# Side-chain swaps in a nanobody against a SpoVG family protein

The target was a SpoVG family protein from Nocardioides.

Target sequence: MDAPVDVSALAINVVIPEELRWRDTRRDEEFELQSLTVRMLPDRTLAAKAYGRPVAGGRGAYVSFPVPDRPELAALISAAADEAARRWAAHA

Starting nanobody, numbered sequentially along the chain: QVQLVESGGGLVQAGGSLRLSCAASGYINDDQPFGWFRQAPGKEREGVAAMTGRSGRTLYADSVKGRFTISRDKGKNTVYLQMDSLKPEDTATYYCAAFDFYGSYSGSVHWGQGTQVTVSS

A model of the two together, with the target as the first chain:
């Protein structure tokens, strides 16, 4: 059977265009945010997280951060949410 | 390929209003999100307003909430930014942008050439 499309599988990952990326910190380490994960929750609200890697380089694991309240990021989230909604409706 | 052309910029006194237009030449999907960005000399480009695609929700930077309004006229393939109660801090080159998605969920951004807005005190 293919990968199931459950609530977590309705999550859509978006690669953030380089010109829209930002940096954030955790425990004094700086990360560059490179992707978003957008989920449609059962009440039809959206939840999104940003994922980044250390700026200092290497192949460190991705770390999640809250998405800042910026209109350009909301536009990316909206596009992902629209695609997730199409997949849900298509039952494919 | 879509091309975006901004217009409506100019010089205005503080407290005044301007309406920016962004005309698209070529196909624009009804579901395509749009945004307005601005960049002042020596500063990073910042997002100002966005309209989500299918849902049509509007989102704004805190610095412009209540003063700026993004809107879209699908029939004219045009997006607008109404700017009221302008402040000198709003002085910048304003760019419209369209976000493309195609099946892969990879985003790309198409930018216009920019239009200058100058707000004098």
């Amino acid at each position: 059977m293919d990968a199931p499309v459950d609530v977590s599988a309705l999550a859509i990952n978006v690669v953030i265009p380089e010109e829209l990326r930002w940096r954030d910190t955790r425990r004094d380490e700086e990360f560059e945010l490179q992707s978003l994960t957008v989920r449609m929750l059962p009440d039809r609200t959206l939840a999104a997280k940003a994922y980044g890697r250390p700026v200092a380089g290497g192949r460190g694991a991705y770390v999640s951060f809250p998405v800042p309240d910026r209109p350009e990021l909301a536009a990316l989230i909206s596009a992902a949410a629209d695609e997730a909604a199409r997949r849900w409706a298509a039952h494919a | 390929q879509v091309q975006l052309v901004e217009s409506g910029g100019g010089l205005v006194q503080a407290g005044g209003s301007l309406r920016l237009s962004c005309a698209a030449s070529g196909y624009i999907n009804d579901d395509q999100p749009f945004g307005w960005f601005r960049q002042a000399p020596g500063k990073e480009r910042e997002g100002v307003a966005a309209m989500t695609g299918r849902s049509g929700r509007t989102l704004y930077a805190d610095s412009v909430k209540g003063r700026f309004t993004i809107s879209r006229d699908k029939g004219k393939n045009t997006v607008y930014l109404q700017m009221d109660s302008l402040k000198p801090e709003d002085t910048a080159t304003y760019y419209c942008a369209a976000f493309d998605f195609y099946g892969s969920y990879s985003g790309s951004v198409h930018w216009g050439q920019g239009t200058q807005v100058t707000v004098s005190s």

All structures and binding outcomes described here were computed predictions, with nothing measured by experiment.

Design 1. With the starting nanobody as the template, proline 33 was changed to phenylalanine, arginine 54 to histidine and tyrosine 105 to leucine. Predicted binding was greatly reduced, and the swaps were dropped. In the template, Tyr105 of CDR3 lay against the target's Ile12 and hydrogen-bonded to its Arg87, a bond that a leucine side chain cannot make. Pro33 of CDR1 grazed the target's Ala75 and Ala79, while Arg54 of CDR2 sat near its like-charged Arg86. The variant could not be placed reliably, so the cause remained open.

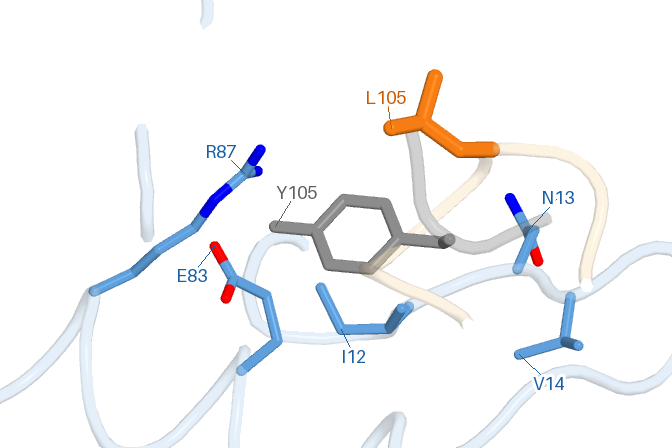
Tyrosine 105 (gray) to leucine (orange), overlaid on the template's pose, with target residues including Ile12 and Arg87 in blue. These views use one predicted model apiece and draw its polar contacts as dashes; some don't hold up in repeat predictions, and the text doesn't count them.

Design 2. Threonine 52 was changed to arginine, phenylalanine 99 to serine and glycine 103 to serine. The set was computed to be strongly unfavorable and was not kept. Thr52 of CDR2 had touched the target's Ser78, and in CDR3, Phe99 had covered the target's Glu72 and Ala75 while Gly103 skimmed its Arg87. Loss of the aromatic ring may have mattered, but the swaps came together and gave no dependable pose.

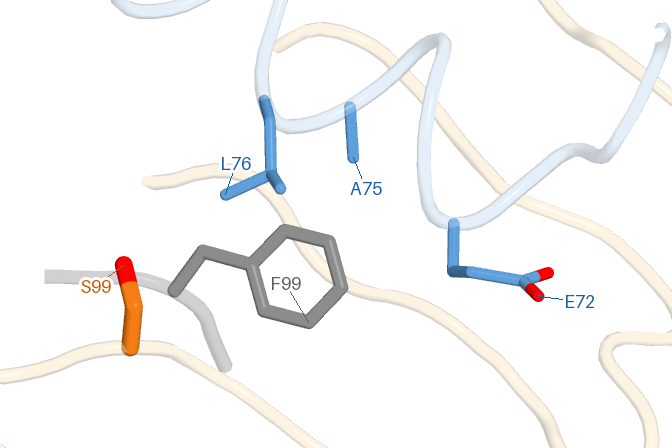
Phenylalanine 99 to serine, overlaid on the template's pose beside target Glu72, Ala75 and Leu76.

Design 3. Serine 55 was changed to proline in CDR2. Predicted binding was reduced, and serine stayed. Ser55 had made no lasting contact with the target, and the variant's placement was uncertain, so contacts did not explain the result. Proline restricts the backbone and may have distorted the loop.

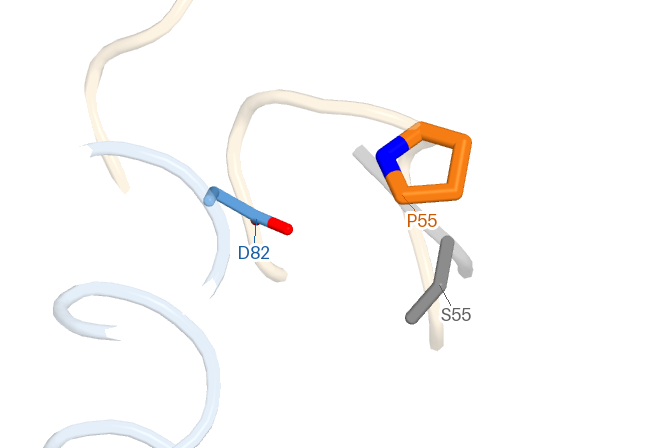
Serine 55 to proline, shown with target Asp82.

Design 4. Isoleucine 28 was changed to threonine in CDR1. Predicted binding was essentially unchanged, and the template stood. Neither side chain engaged the target consistently, which probably explained the tolerance. Elsewhere, the binder's Trp111 lost its packing against target Glu19 at no evident cost.

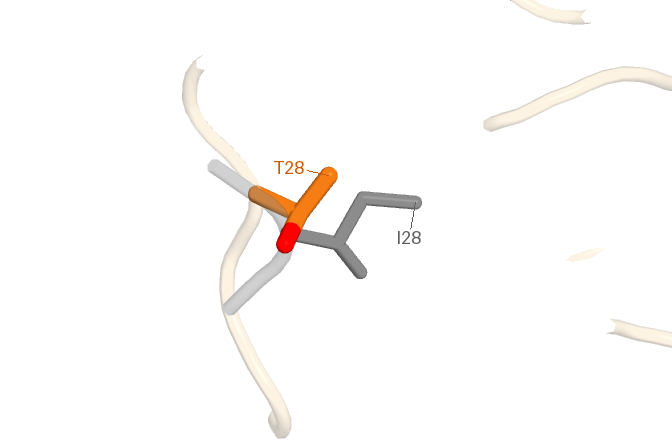
Isoleucine 28 to threonine, with the template overlaid on the new pose and no target residue near enough to draw.

Design 5. Alanine 50 was changed to serine in CDR2. This swap was computed to be unfavorable and was set aside. Ala50 had rested against the target's Pro71. A hydroxyl may be poorly suited to that nonpolar ring, although the variant yielded no trustworthy pose to confirm this.

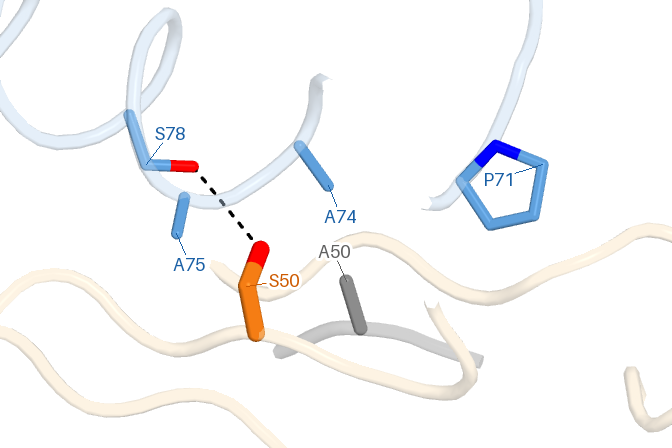
Alanine 50 to serine, near target Pro71, Ala74, Ala75 and Ser78.

Design 6. Threonine 52 was changed to tyrosine, phenylalanine 101 to valine and tyrosine 102 to tryptophan. Predicted binding was greatly improved, and this design became the template. Where Thr52 had reached only the target's Ser78, the larger Tyr52 also covered Ala74 and Ala75 on the same helix. In CDR3, Phe101 had met the target's Val14, Leu76 and Ala79, whereas Val101 met Ala79, Ala80 and Glu83. Trp102 just brushed target Arg87, in place of a tyrosine with no persistent partner. The backbone of the binder's Gly103 gained a hydrogen bond to Arg87, while target Arg86 lost both its salt bridge with binder Asp31 and its like-charge encounter with binder Arg54. Broader coverage of the helix plausibly helped, but no single swap could be credited.

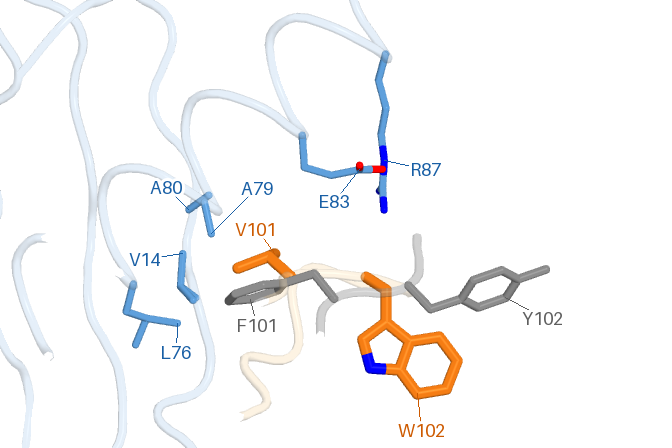
Phenylalanine 101 to valine and tyrosine 102 to tryptophan, with target Val14, Leu76, Ala79, Ala80, Glu83 and Arg87.

Design 7. Leucine 59 was changed to serine in CDR2. The swap reduced predicted binding and was not carried forward. Leu59 had spanned the target's Asp69, Arg70 and Pro71, but serine reached only Pro71. Contacts in CDR3 also lapsed, including the hydrogen bond from Gly103 to target Arg87. A small polar side chain apparently offered too little surface here.

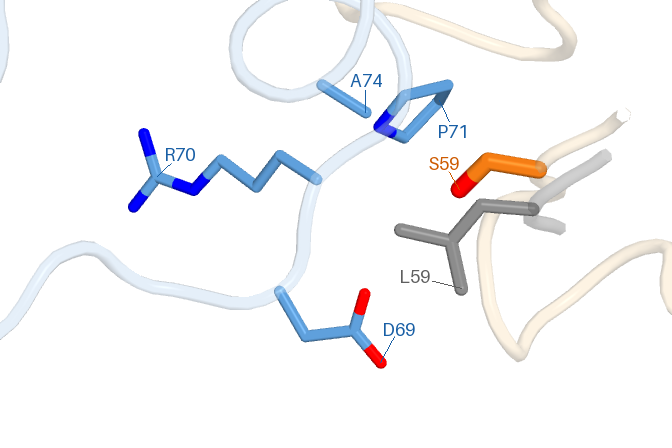
Leucine 59 to serine, beside target Asp69, Arg70, Pro71 and Ala74.

Design 8. Leucine 59 was changed to phenylalanine. The swap was computed to be favorable and entered the template. The ring left the target's Asp69 and Arg70, kept Pro71 and added Ala74, Ala75 and Ser78, whose small side chains probably left room for a flat aromatic face. The binder shifted, and its Tyr52 moved from those two alanines to target Ala79 and Asp82, hydrogen-bonding to the latter. In this pose the binder's Arg54 formed a salt bridge with Asp82, its Val101 touched target Val14, and its Trp102 lay across target Ile12, Ala79, Ala80 and Glu83.

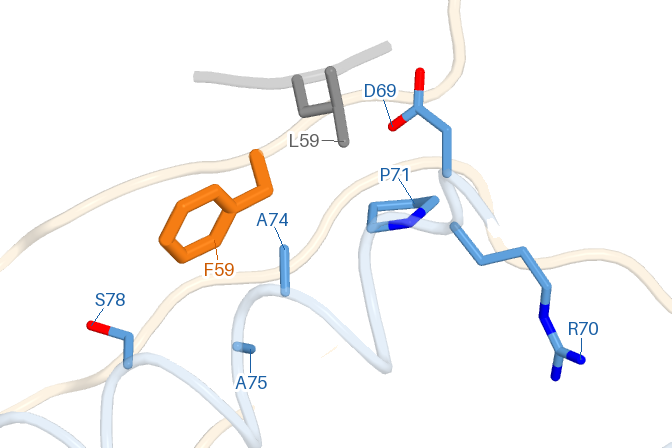
Leucine 59 to phenylalanine, with target residues including Pro71, Ala74, Ala75 and Ser78.

Design 9. Tyrosine 52 was changed to methionine, phenylalanine 59 to asparagine and valine 101 to phenylalanine. Predicted binding was sharply reduced, leaving the template as it was. Met52 lay on the target's Ala74, Ala75 and Ser78, and target Asp82 lost both its hydrogen bond and its salt bridge. Asn59 hydrogen-bonded to target Asp69 but gave up Ala75 and Ser78, while Phe101 added target Ala79 and Ala80. These gains seemingly could not make up for two aromatic rings removed from CDR2.

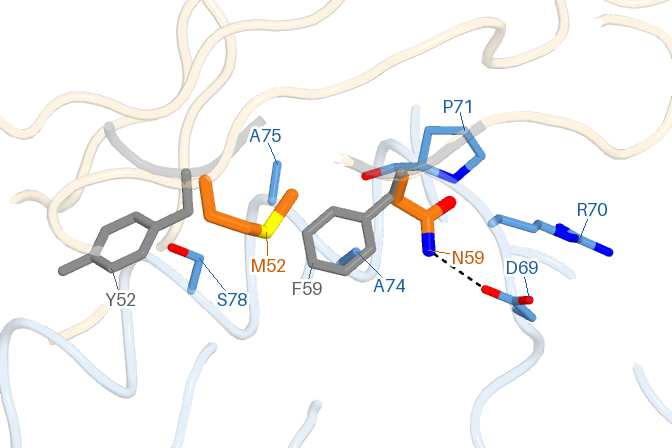
Tyrosine 52 to methionine and phenylalanine 59 to asparagine, with the template overlaid on the new pose near target Asp69, Pro71, Ala74 and Ser78.

Design 10. Serine 55 was changed to tryptophan, tryptophan 102 to phenylalanine and serine 106 to glutamine. Together they were computed to be highly unfavorable, and none was kept. Trp55 found no stable partner, and Gln106 in CDR3 made fuller contact with target Val15. Phe102 only grazed target Arg87, abandoning the patch that tryptophan had covered. The binder also moved, and Tyr52 lost its bond to target Asp82. Either loss could have contributed.

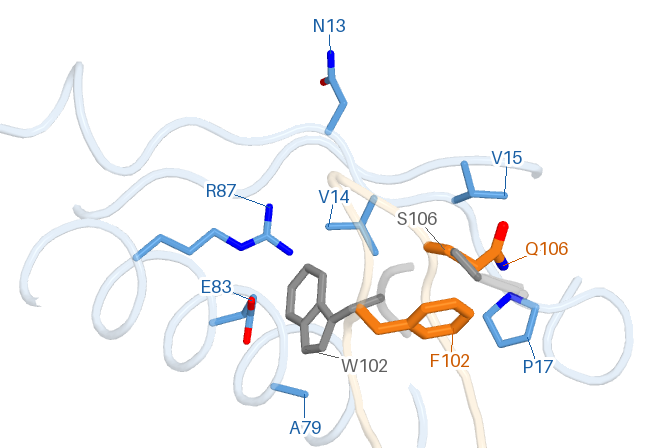
Tryptophan 102 to phenylalanine and serine 106 to glutamine, with target residues including Val15, Ala79, Glu83 and Arg87.

Design 11. Phenylalanine 99 was changed to tryptophan, valine 101 to serine and glycine 107 to tryptophan, all in CDR3. Predicted binding was reduced, so the template remained. Trp99 met the same target residues as Phe99, namely Leu20, Glu72 and Leu76, while Ser101 let go of target Val14. Gly107 had been marginal to the interface, but Trp107 reached the target's Pro17, Leu76, Ala79 and Ala80. The binder's Trp102 lost those same alanines and Ile12, suggesting that one tryptophan had displaced the other.

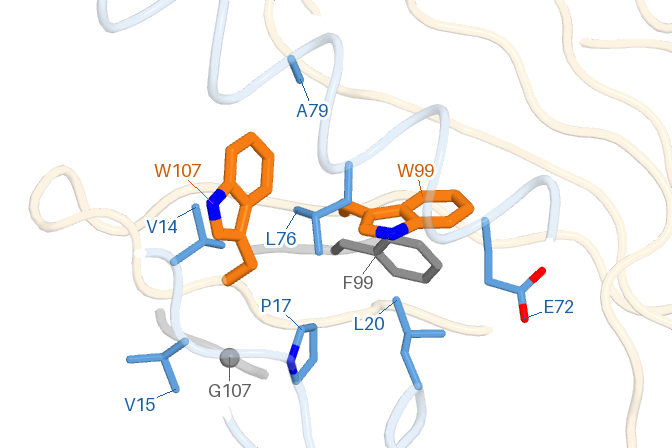
Glycine 107 to tryptophan and phenylalanine 99 to tryptophan, with target residues including Pro17, Leu20, Glu72, Leu76 and Ala79.

Design 12. Arginine 57 was changed to glutamate, phenylalanine 59 to methionine and glycine 107 to valine. A large reduction in predicted binding followed, and the swaps were discarded. Glu57 in CDR2 lost arginine's faint contact with target Ser78, and Val107 gained packing against target Val14, Pro17 and Leu76. Met59 traded the target's Ala75 and Ser78 for Asp69 and Arg70, resembling the earlier leucine. The pose changed and Tyr52 parted from target Asp82, consistent with Phe59 having helped to position that tyrosine.

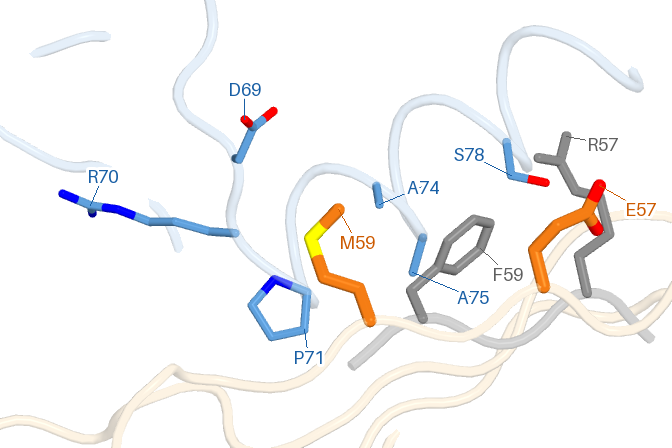
Phenylalanine 59 to methionine and arginine 57 to glutamate, with target residues including Asp69, Arg70, Pro71 and Ser78.

Design 13. Proline 33 was changed to alanine, phenylalanine 59 to leucine and valine 109 to alanine. The combination was computed to be very unfavorable and was not adopted. Pro33 had leaned on target Ala75, Phe59 on the target helix from Pro71 to Ser78, and Val109 of CDR3 on target Pro17. Each swap trimmed a nonpolar contact surface, a likely cost, though no reliable pose emerged.

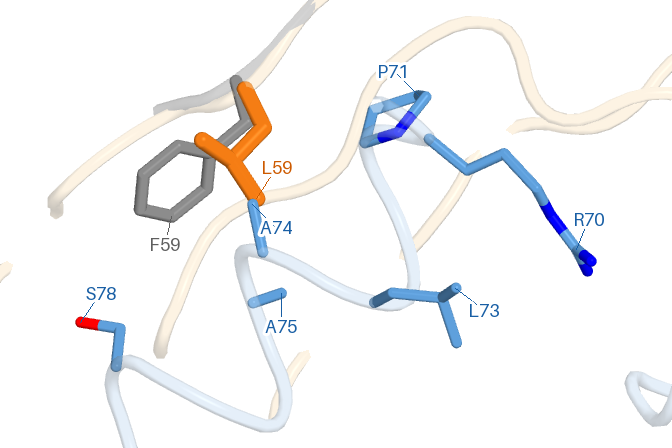
Phenylalanine 59 to leucine, overlaid on the template's pose near target Pro71, Ala74, Ala75 and Ser78.

Design 14. Proline 33 was changed to alanine, arginine 57 to serine and serine 106 to valine. Predicted binding was reduced, and the template was retained. Ala33 kept only a trace of proline's contact with target Ala75, and Ser57, like arginine, scarcely reached target Ser78. Val106 settled against target Val15, but the binder's Trp102 lost target Ile12 and Ala79, and its Ala61 lost target Pro71. The scattered losses apparently outweighed the gains.

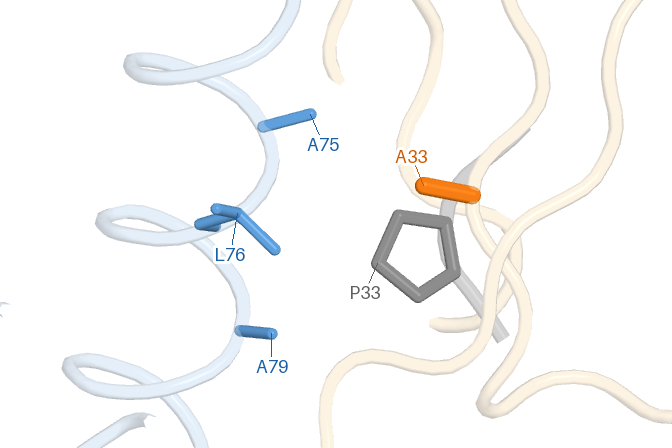
Proline 33 to alanine, beside target Ala75, Leu76 and Ala79.

Design 15. Tyrosine 52 was changed to aspartate, phenylalanine 59 to leucine and glycine 107 to serine. These swaps greatly reduced predicted binding and were dropped. They removed two rings from the target helix, and Asp52 may have brought a negative charge near target Asp82. Gly107 had only skirted the target's Val15, Pro17 and Glu18. With the variant's position unresolved, any explanation was tentative.

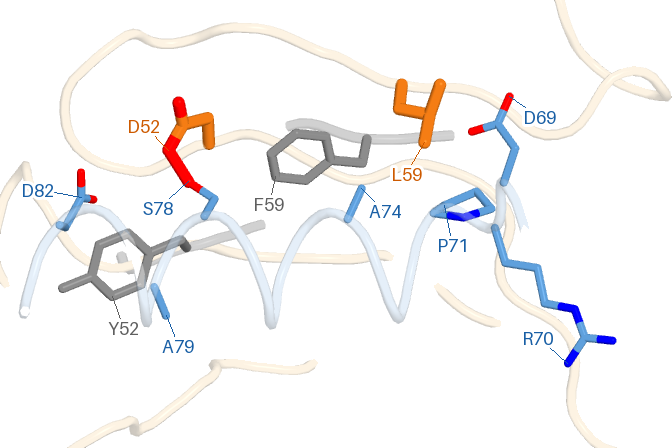
Phenylalanine 59 to leucine and tyrosine 52 to aspartate, overlaid on the template's pose near target Pro71, Ser78, Ala79 and Asp82.

Design 16. Tyrosine 52 was changed to phenylalanine. This removal of one hydroxyl was computed to be strongly unfavorable, and tyrosine stayed. The ring still met the target's Ala79 and Asp82, but the hydrogen bond to Asp82 and the contact with Ser78 were gone. In CDR3, Val101 lost target Val14, and Trp102 lost target Ile12 and Ala79. The hydroxyl therefore appeared to steady the interface well beyond its own site.

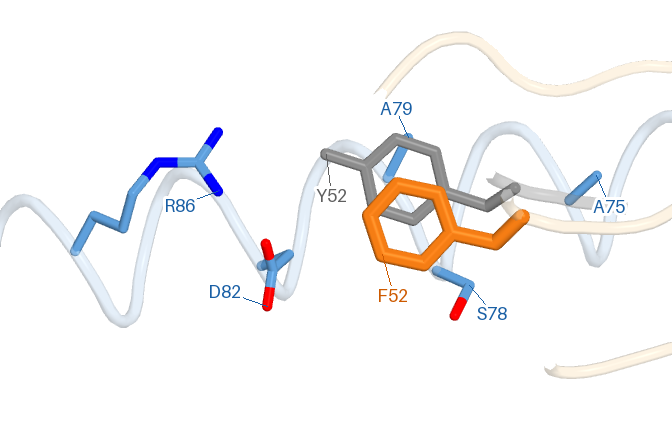
Tyrosine 52 to phenylalanine, with target Ala75, Ser78, Ala79, Asp82 and Arg86.

Design 8 was the best overall, with a confidently modelled interface and predicted binding greatly improved over the start. It carried threonine 52 to tyrosine, leucine 59 to phenylalanine, phenylalanine 101 to valine and tyrosine 102 to tryptophan.

Final sequence: QVQLVESGGGLVQAGGSLRLSCAASGYINDDQPFGWFRQAPGKEREGVAAMYGRSGRTFYADSVKGRFTISRDKGKNTVYLQMDSLKPEDTATYYCAAFDVWGSYSGSVHWGQGTQVTVSS

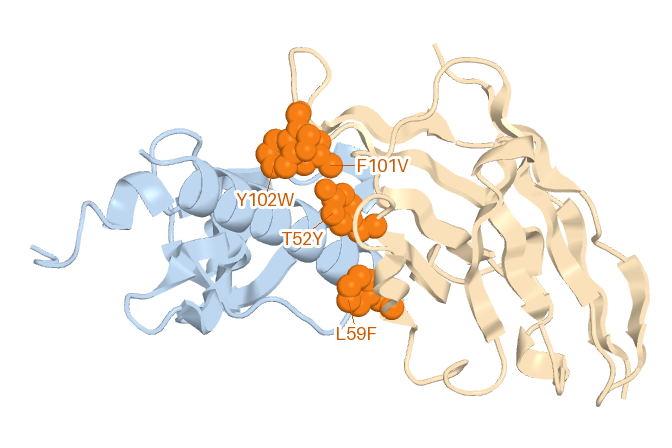
The whole final complex, with the target pale blue, the binder pale orange and the side chains that differ from the start as orange spheres.

The predictions favored a binder that laid aromatic rings along the target's alanine-rich helix from Pro71 to Glu83. Single swaps supported phenylalanine at binder position 59, tyrosine at 52 with its hydrogen bond to target Asp82, and alanine over serine at 50. Trp102 and Val101 were supported only in combination, as were the binder's nonpolar contacts through Pro33, Phe99 and Val109. Framework residues Phe37 and Trp111 met target Leu20 but were never varied. The predictions disfavored smaller or polar side chains at 59, loss of the tyrosine hydroxyl at 52, proline at 55, and combinations that pulled Trp102 off target Ile12 and Ala79, even when they added contacts elsewhere.